The target was the Toxin YqcG C-terminal domain-containing protein, from bacteria.

Target sequence: MECPTNGVAPTTKPKPYSNPRNRPKYAEGQVEKVWENAKQADGKVYDPNTGAELTWDPTKPRTRQWDMGHKPGKKYADLHKDYMDGKITKEEFLREYRDPNKYWPEDWLENQSHKWE

Starting nanobody binder, numbered sequentially along the chain: QLQLVESGGGLVQPGGSLRLSCEASGFTSGPYSMGWYRQAPGKQRELVAFINDGGSTNYADSVKGRFTISRDNAKNTVYLQMNSLRPEDTAIYYCAKRVFYTSSDGGGFKLYWGKGTPVTVSS

Nothing was measured in the lab, and all structures and outcomes here are computed predictions.

The first variant carried the binder edits T57G, D105R and F109V. Thr57 had no steady contact. In CDR3, Asp105 lay against target Asn101, while Phe109 made a backbone hydrogen bond to target Gln40 and packed against it, Tyr46, Pro48 and Trp104. The prediction was that these edits greatly weakened binding. No reliable pose emerged, perhaps because valine could not cover the surface that the ring had.

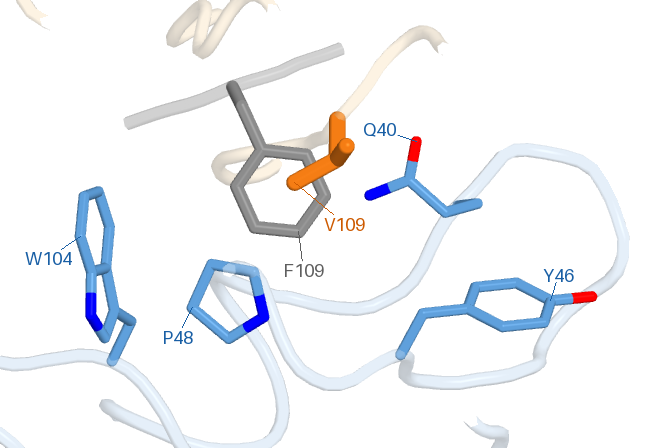
F109V is shown with the old side chain gray, the new one orange, and target Gln40, Tyr46, Pro48 and Trp104 blue. These views use one predicted model apiece and draw its polar contacts as dashes; the text follows the consensus of the predictions, so the two can differ.

T57N came with G108V, at a glycine that grazed target Lys71 and Trp104. This variant's predicted grip was far looser than before. It could not be placed with confidence, and a branched side chain may have strained the loop.

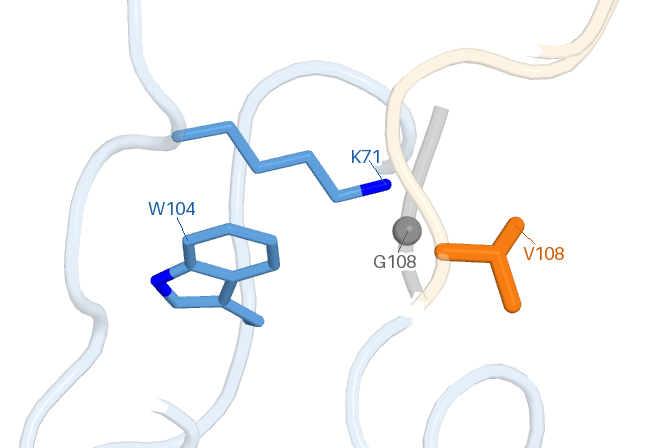
G108V is shown with target Lys71 and Trp104.

D105G and L111I changed the aspartate beside target Asn101 and a leucine that lay against target Gln40 and Tyr46, its backbone bonded to Gln40. Together they improved predicted binding, and this became the working design. Ile111 kept the leucine's contacts, while Gly105 gained a backbone hydrogen bond to target Asn101, possibly through added flexibility.

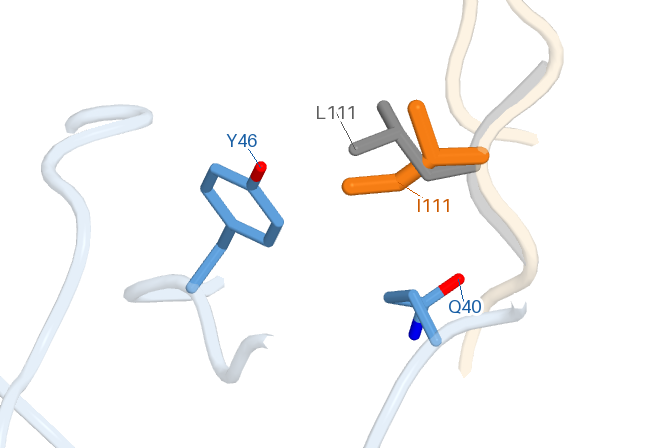
L111I is shown with target Gln40 and Tyr46.

F100W and F109K replaced two CDR3 rings that both rested on target Trp104. With them in place, the binder was predicted to fall far short of the working design. It had no dependable pose. Burying a lysine's charge could have been costly, as could fitting in a bulkier tryptophan.

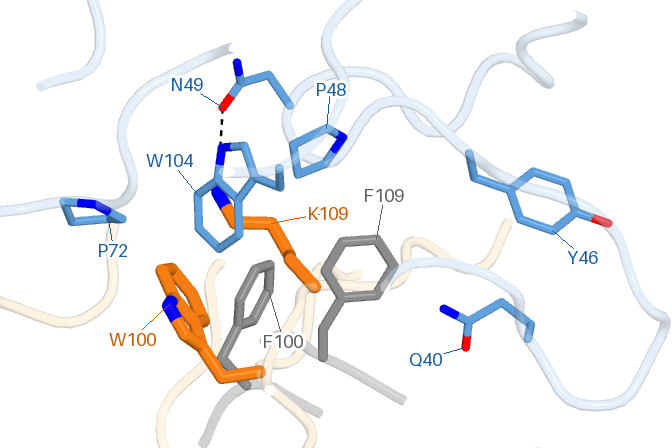
F109K and F100W are shown with target Gln40, Tyr46, Pro48 and Trp104.

F109M and I111E altered both residues whose backbones bonded to target Gln40. Binding was computed to be much weaker. No convincing complex formed, plausibly because methionine lacked a flat ring and glutamate brought charge to a nonpolar contact with target Tyr46.

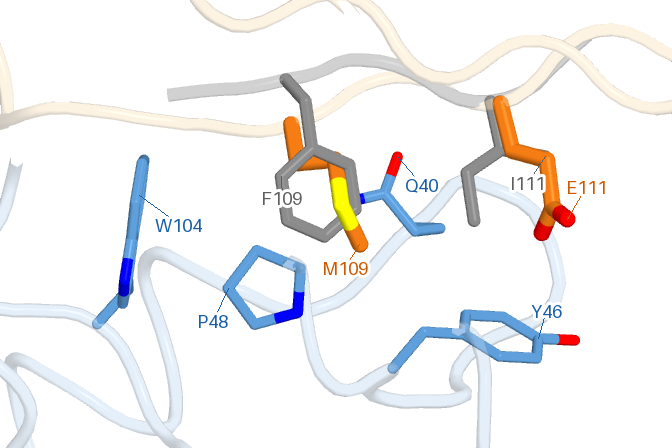
F109M and I111E are shown with target Gln40, Tyr46, Pro48 and Trp104.

Y59T and F100Y changed a CDR2 tyrosine that brushed target Trp116 and the phenylalanine on target Trp104. The modelled grip was about as tight as before, and neither edit was kept. Thr59 had no steady contact, while Tyr100 traded its packing for a hydrogen bond to the backbone of target Pro48, perhaps an even exchange.

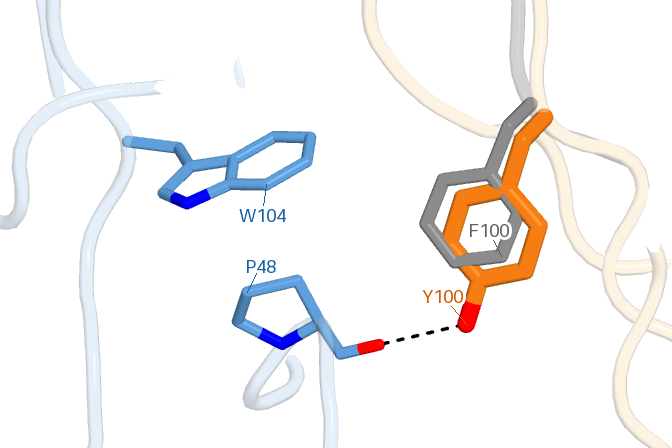
F100Y is shown with target Pro48 and Trp104.

K110Y and I111H replaced a lysine that just reached target Gln40 and the isoleucine against target Gln40 and Tyr46. Introduced into this binder, they severely impaired predicted binding. The pose was uncertain, and polar histidine may have been a poor substitute for an aliphatic side chain.

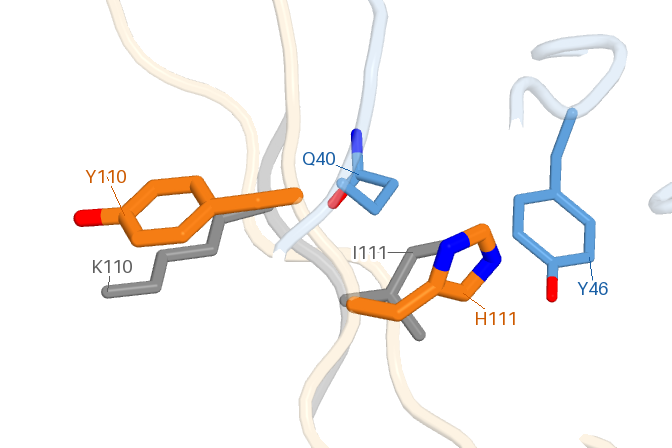
I111H and K110Y are overlaid on the earlier pose with target Gln40 and Tyr46.

S33P changed a CDR1 serine with no steady contact, and G106V a glycine that skimmed target Lys71 and Asn101. With both in place, the binder was predicted to outperform the working design, and replaced it. Val106 packed against target Asn101, and Pro33 lightly touched target Pro48. Extra packing or stiffer loops could explain the gain.

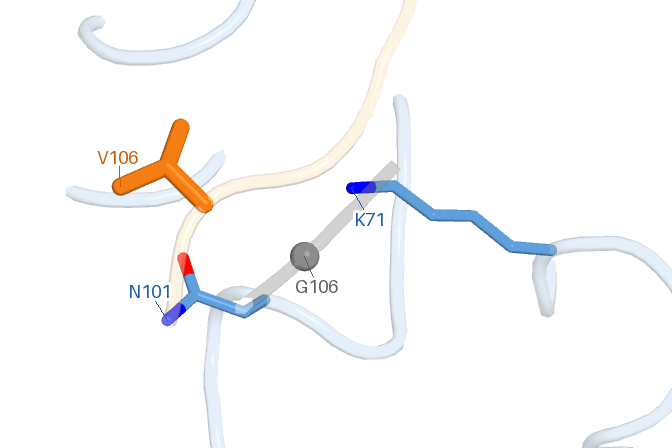
G106V is shown with target Lys71 and Asn101.

G105S and G108T added side chains to glycines that lightly touched the target, the first at Asn101 and the second at Lys71 and Trp104. The expectation was weaker binding. Both new residues kept those faint contacts and also grazed target Asn37, which did not explain the loss. The loop may have needed glycine's freedom.

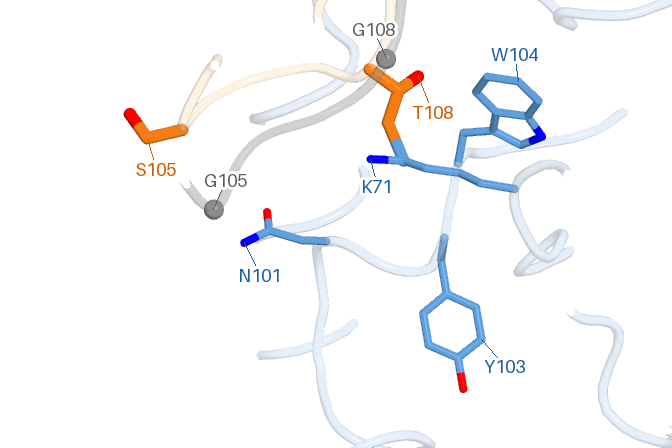
G108T and G105S are shown with target Lys71, Asn101 and Trp104.

F50Y and R98Q changed a CDR2 ring lying across target Asn49, Thr50 and Gly51, and a CDR3 arginine against target Pro48. The predicted grip was hardly tighter or looser, so the working design stood. The contacts persisted, suggesting room for a hydroxyl and little need for the arginine's charge.

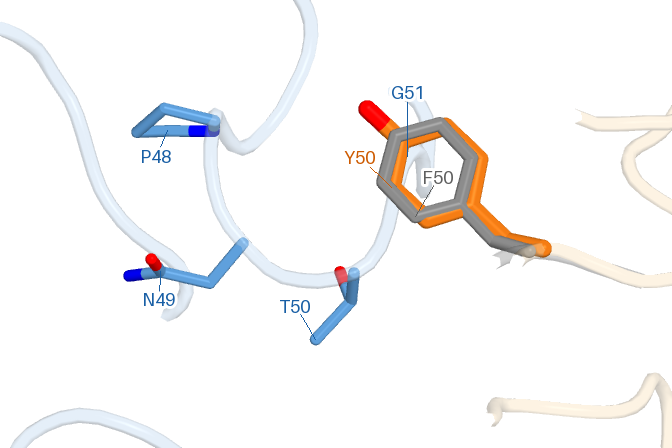
F50Y is shown with target Pro48, Asn49, Thr50 and Gly51.

N58L replaced a CDR2 asparagine bonded to the backbone of target Thr50, and I111H again replaced the isoleucine on target Gln40 and Tyr46. The pair sharply impaired modelled binding and left no trustworthy pose. Histidine's recurrence made it a suspect, though leucine also could not supply asparagine's side-chain hydrogen bond.

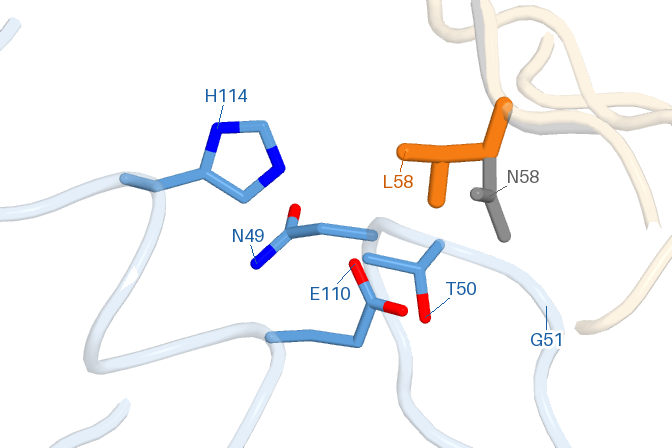
N58L is overlaid on the earlier pose with target Asn49, Thr50 and Gly51.

G105Q, G107D and F109N altered a glycine near target Asn101, another whose backbone bonded to target Lys71, and the ring on target Gln40, Pro48 and Trp104. This binder was predicted to underperform the working design by a wide margin. Its placement was unresolved, and losing either the ring or the glycines could have been responsible.

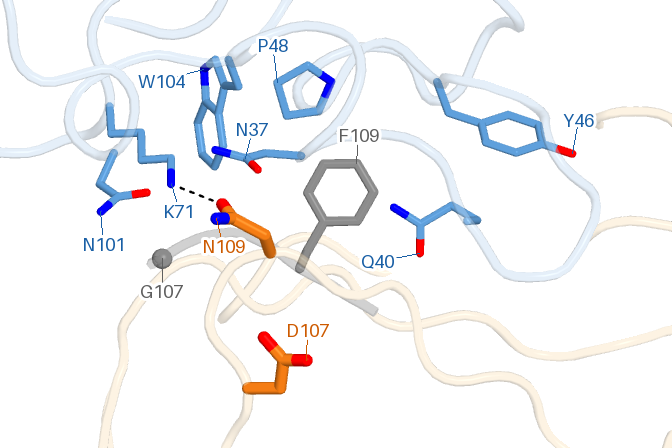
F109N and G107D are shown with target Gln40, Pro48, Lys71 and Trp104.

D53P, R98M and S104G came together. Of the old residues, only Arg98 had a steady contact, with target Pro48. The edits were predicted to strengthen binding, and all entered the working design. Met98 kept that contact, while Pro53 and Gly104 made no steady ones. Elsewhere, binder Leu47 gained packing on target Ala52, binder Phe100 on target Pro48, and binder Asn52 bonded to the backbone of target Asn49. The benefit may thus have come from closer seating overall.

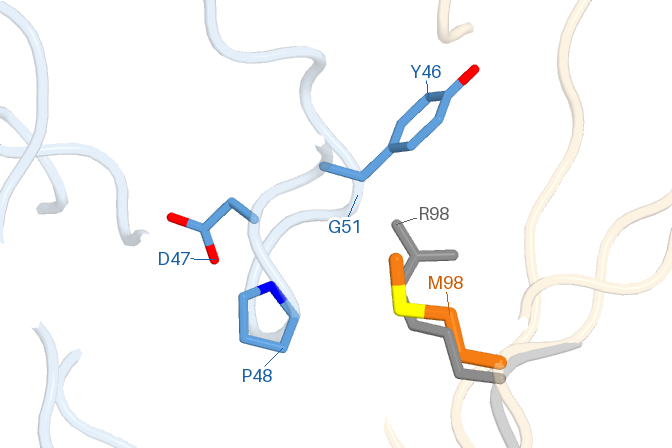
R98M is shown with target Tyr46, Asp47, Pro48 and Gly51.

F50L and F109L removed one ring from target Asn49 through Gly51 and another from target Gln40, Pro48 and Trp104. The computed grip was much looser. No clear pose remained, suggesting that hydrophobicity without a ring was insufficient at one or both sites.

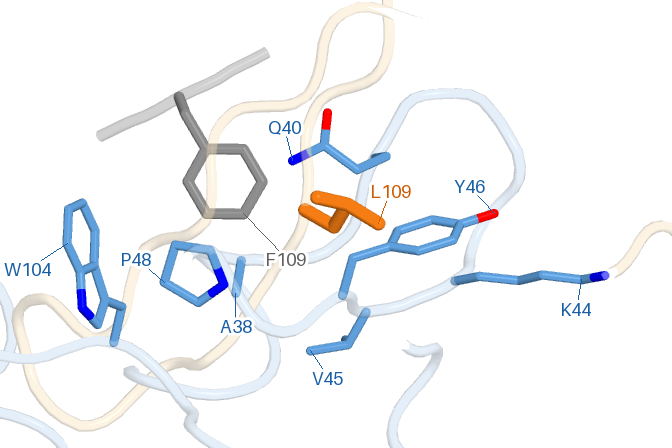
F109L is overlaid on the earlier pose with target Gln40, Tyr46, Pro48 and Trp104.

P53Q, N58L and F109Y changed a proline without steady contact, the asparagine bonded to target Thr50, and the ring on target Gln40, Pro48 and Trp104. They had little effect on predicted binding and were not retained. Tyr109 preserved the ring's contacts and bonded to the backbone of target Tyr46. Leu58 lost the hydrogen bond but packed against target Thr50, Lys115 and Trp116, and Gln53 stayed clear. Binder Arg45 gained a bond to target Tyr46, while binder Leu47 and Asn52 lost contacts, so gains and losses may have cancelled.

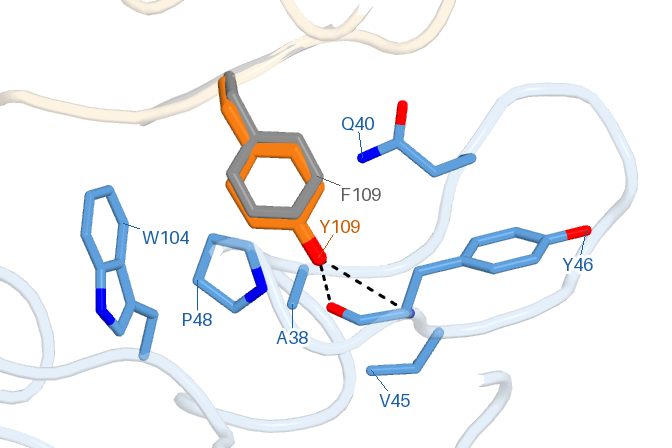
F109Y is shown with target Gln40, Tyr46, Pro48 and Trp104.

N52F and N58L replaced the asparagines bonded to the target backbone at Asn49 and Thr50. With these in place, the binder was expected to trail the working design badly. Phe52 packed against both target residues and Leu58 against Thr50, but the bonds vanished, the pose shifted, and binder Leu47 and Phe50 lost packing. Since N58L had been tolerated in other company, the likelier cause was Phe52's bulk or the removal of both amides.

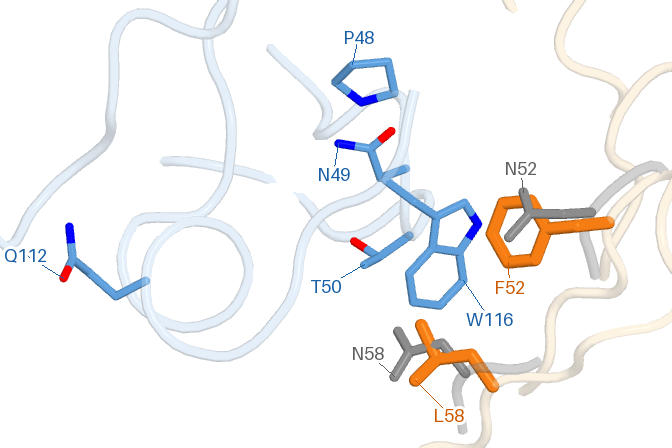
N52F and N58L are shown with target Pro48, Asn49 and Thr50.

F109H and I111L changed the two residues flanking target Gln40, which also touched target Pro48, Trp104 and Tyr46 between them. The prediction was far weaker binding, with no reliable pose. Leucine had served in the starting design, which pointed to the smaller, more polar histidine ring.

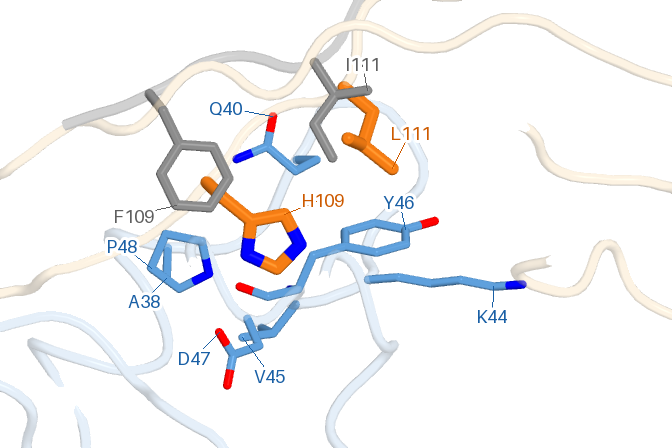
F109H and I111L are overlaid on the earlier pose with target Gln40, Tyr46 and Pro48.

N52S, F100Y and K110E altered the asparagine bonded to target Asn49, the ring on target Pro48 and Trp104, and the lysine grazing target Gln40. The modelled grip was far looser, and the complex was poorly defined. F100Y had been tolerated earlier, so serine's shorter reach or the charge reversal seemed more likely causes.

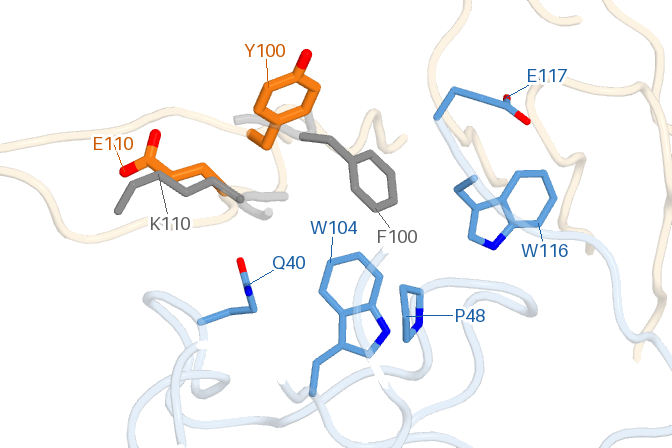
F100Y and K110E are overlaid on the earlier pose with target Gln40, Pro48 and Trp104.

V106E and G107A changed the valine on target Asn101 and the glycine bonded to target Lys71. They left predicted binding about the same and were not kept. Both contacts survived, Glu106 added a salt bridge to target Lys102, Ala107 met target Trp104, and binder Gln44 bonded to target Lys44. The cost of stripping water from polar groups may have offset these additions.

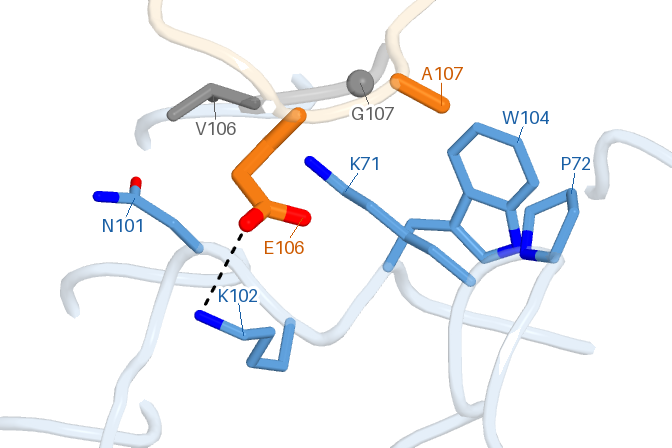
V106E and G107A are shown with target Lys71, Asn101, Lys102 and Trp104.

The best design overall carried S33P, D53P, R98M, S104G, D105G, G106V and L111I. It was predicted to bind far better than the start, with moderate confidence in its interface.

Final sequence: QLQLVESGGGLVQPGGSLRLSCEASGFTSGPYPMGWYRQAPGKQRELVAFINPGGSTNYADSVKGRFTISRDNAKNTVYLQMNSLRPEDTAIYYCAKMVFYTSGGVGGFKIYWGKGTPVTVSS

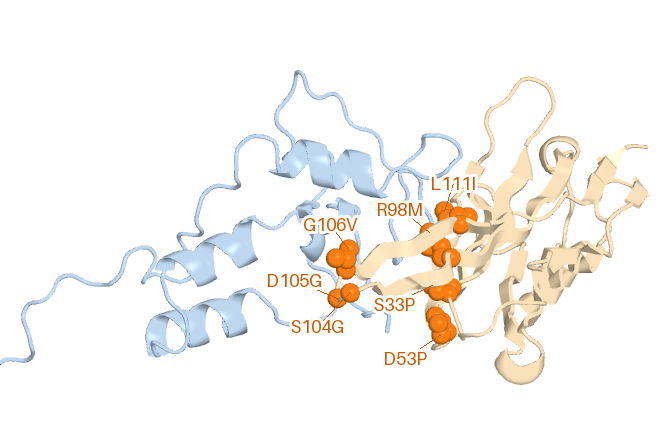
The final complex is shown with the target pale blue, the binder pale orange, and side chains that differ from the start as orange spheres.

The predictions favored a binder that covered target Gln40, Tyr46, Pro48 and Trp104 with largely nonpolar CDR3 side chains: phenylalanine or tyrosine at 109, isoleucine or leucine at 111, phenylalanine at 100 and methionine at 98, though 98 was more permissive. Backbone bonds from binder 109 and 111 to target Gln40, and from binder 107 to target Lys71, supported this loop, which fared best with glycines at 105 and 108 and with valine or glutamate at 106.

Along target Asn49 through Ala52, the predictions favored an aromatic ring at binder 50, asparagine at 52 and, less strictly, at 58, backed by framework Tyr37 and Leu47. They argued against nonaromatic residues or histidine at binder 109, glutamate or histidine at 111, branched residues at 108, and replacing both CDR2 asparagines with hydrophobic side chains. Every variant combined edits, so these preferences for individual positions remained inferences.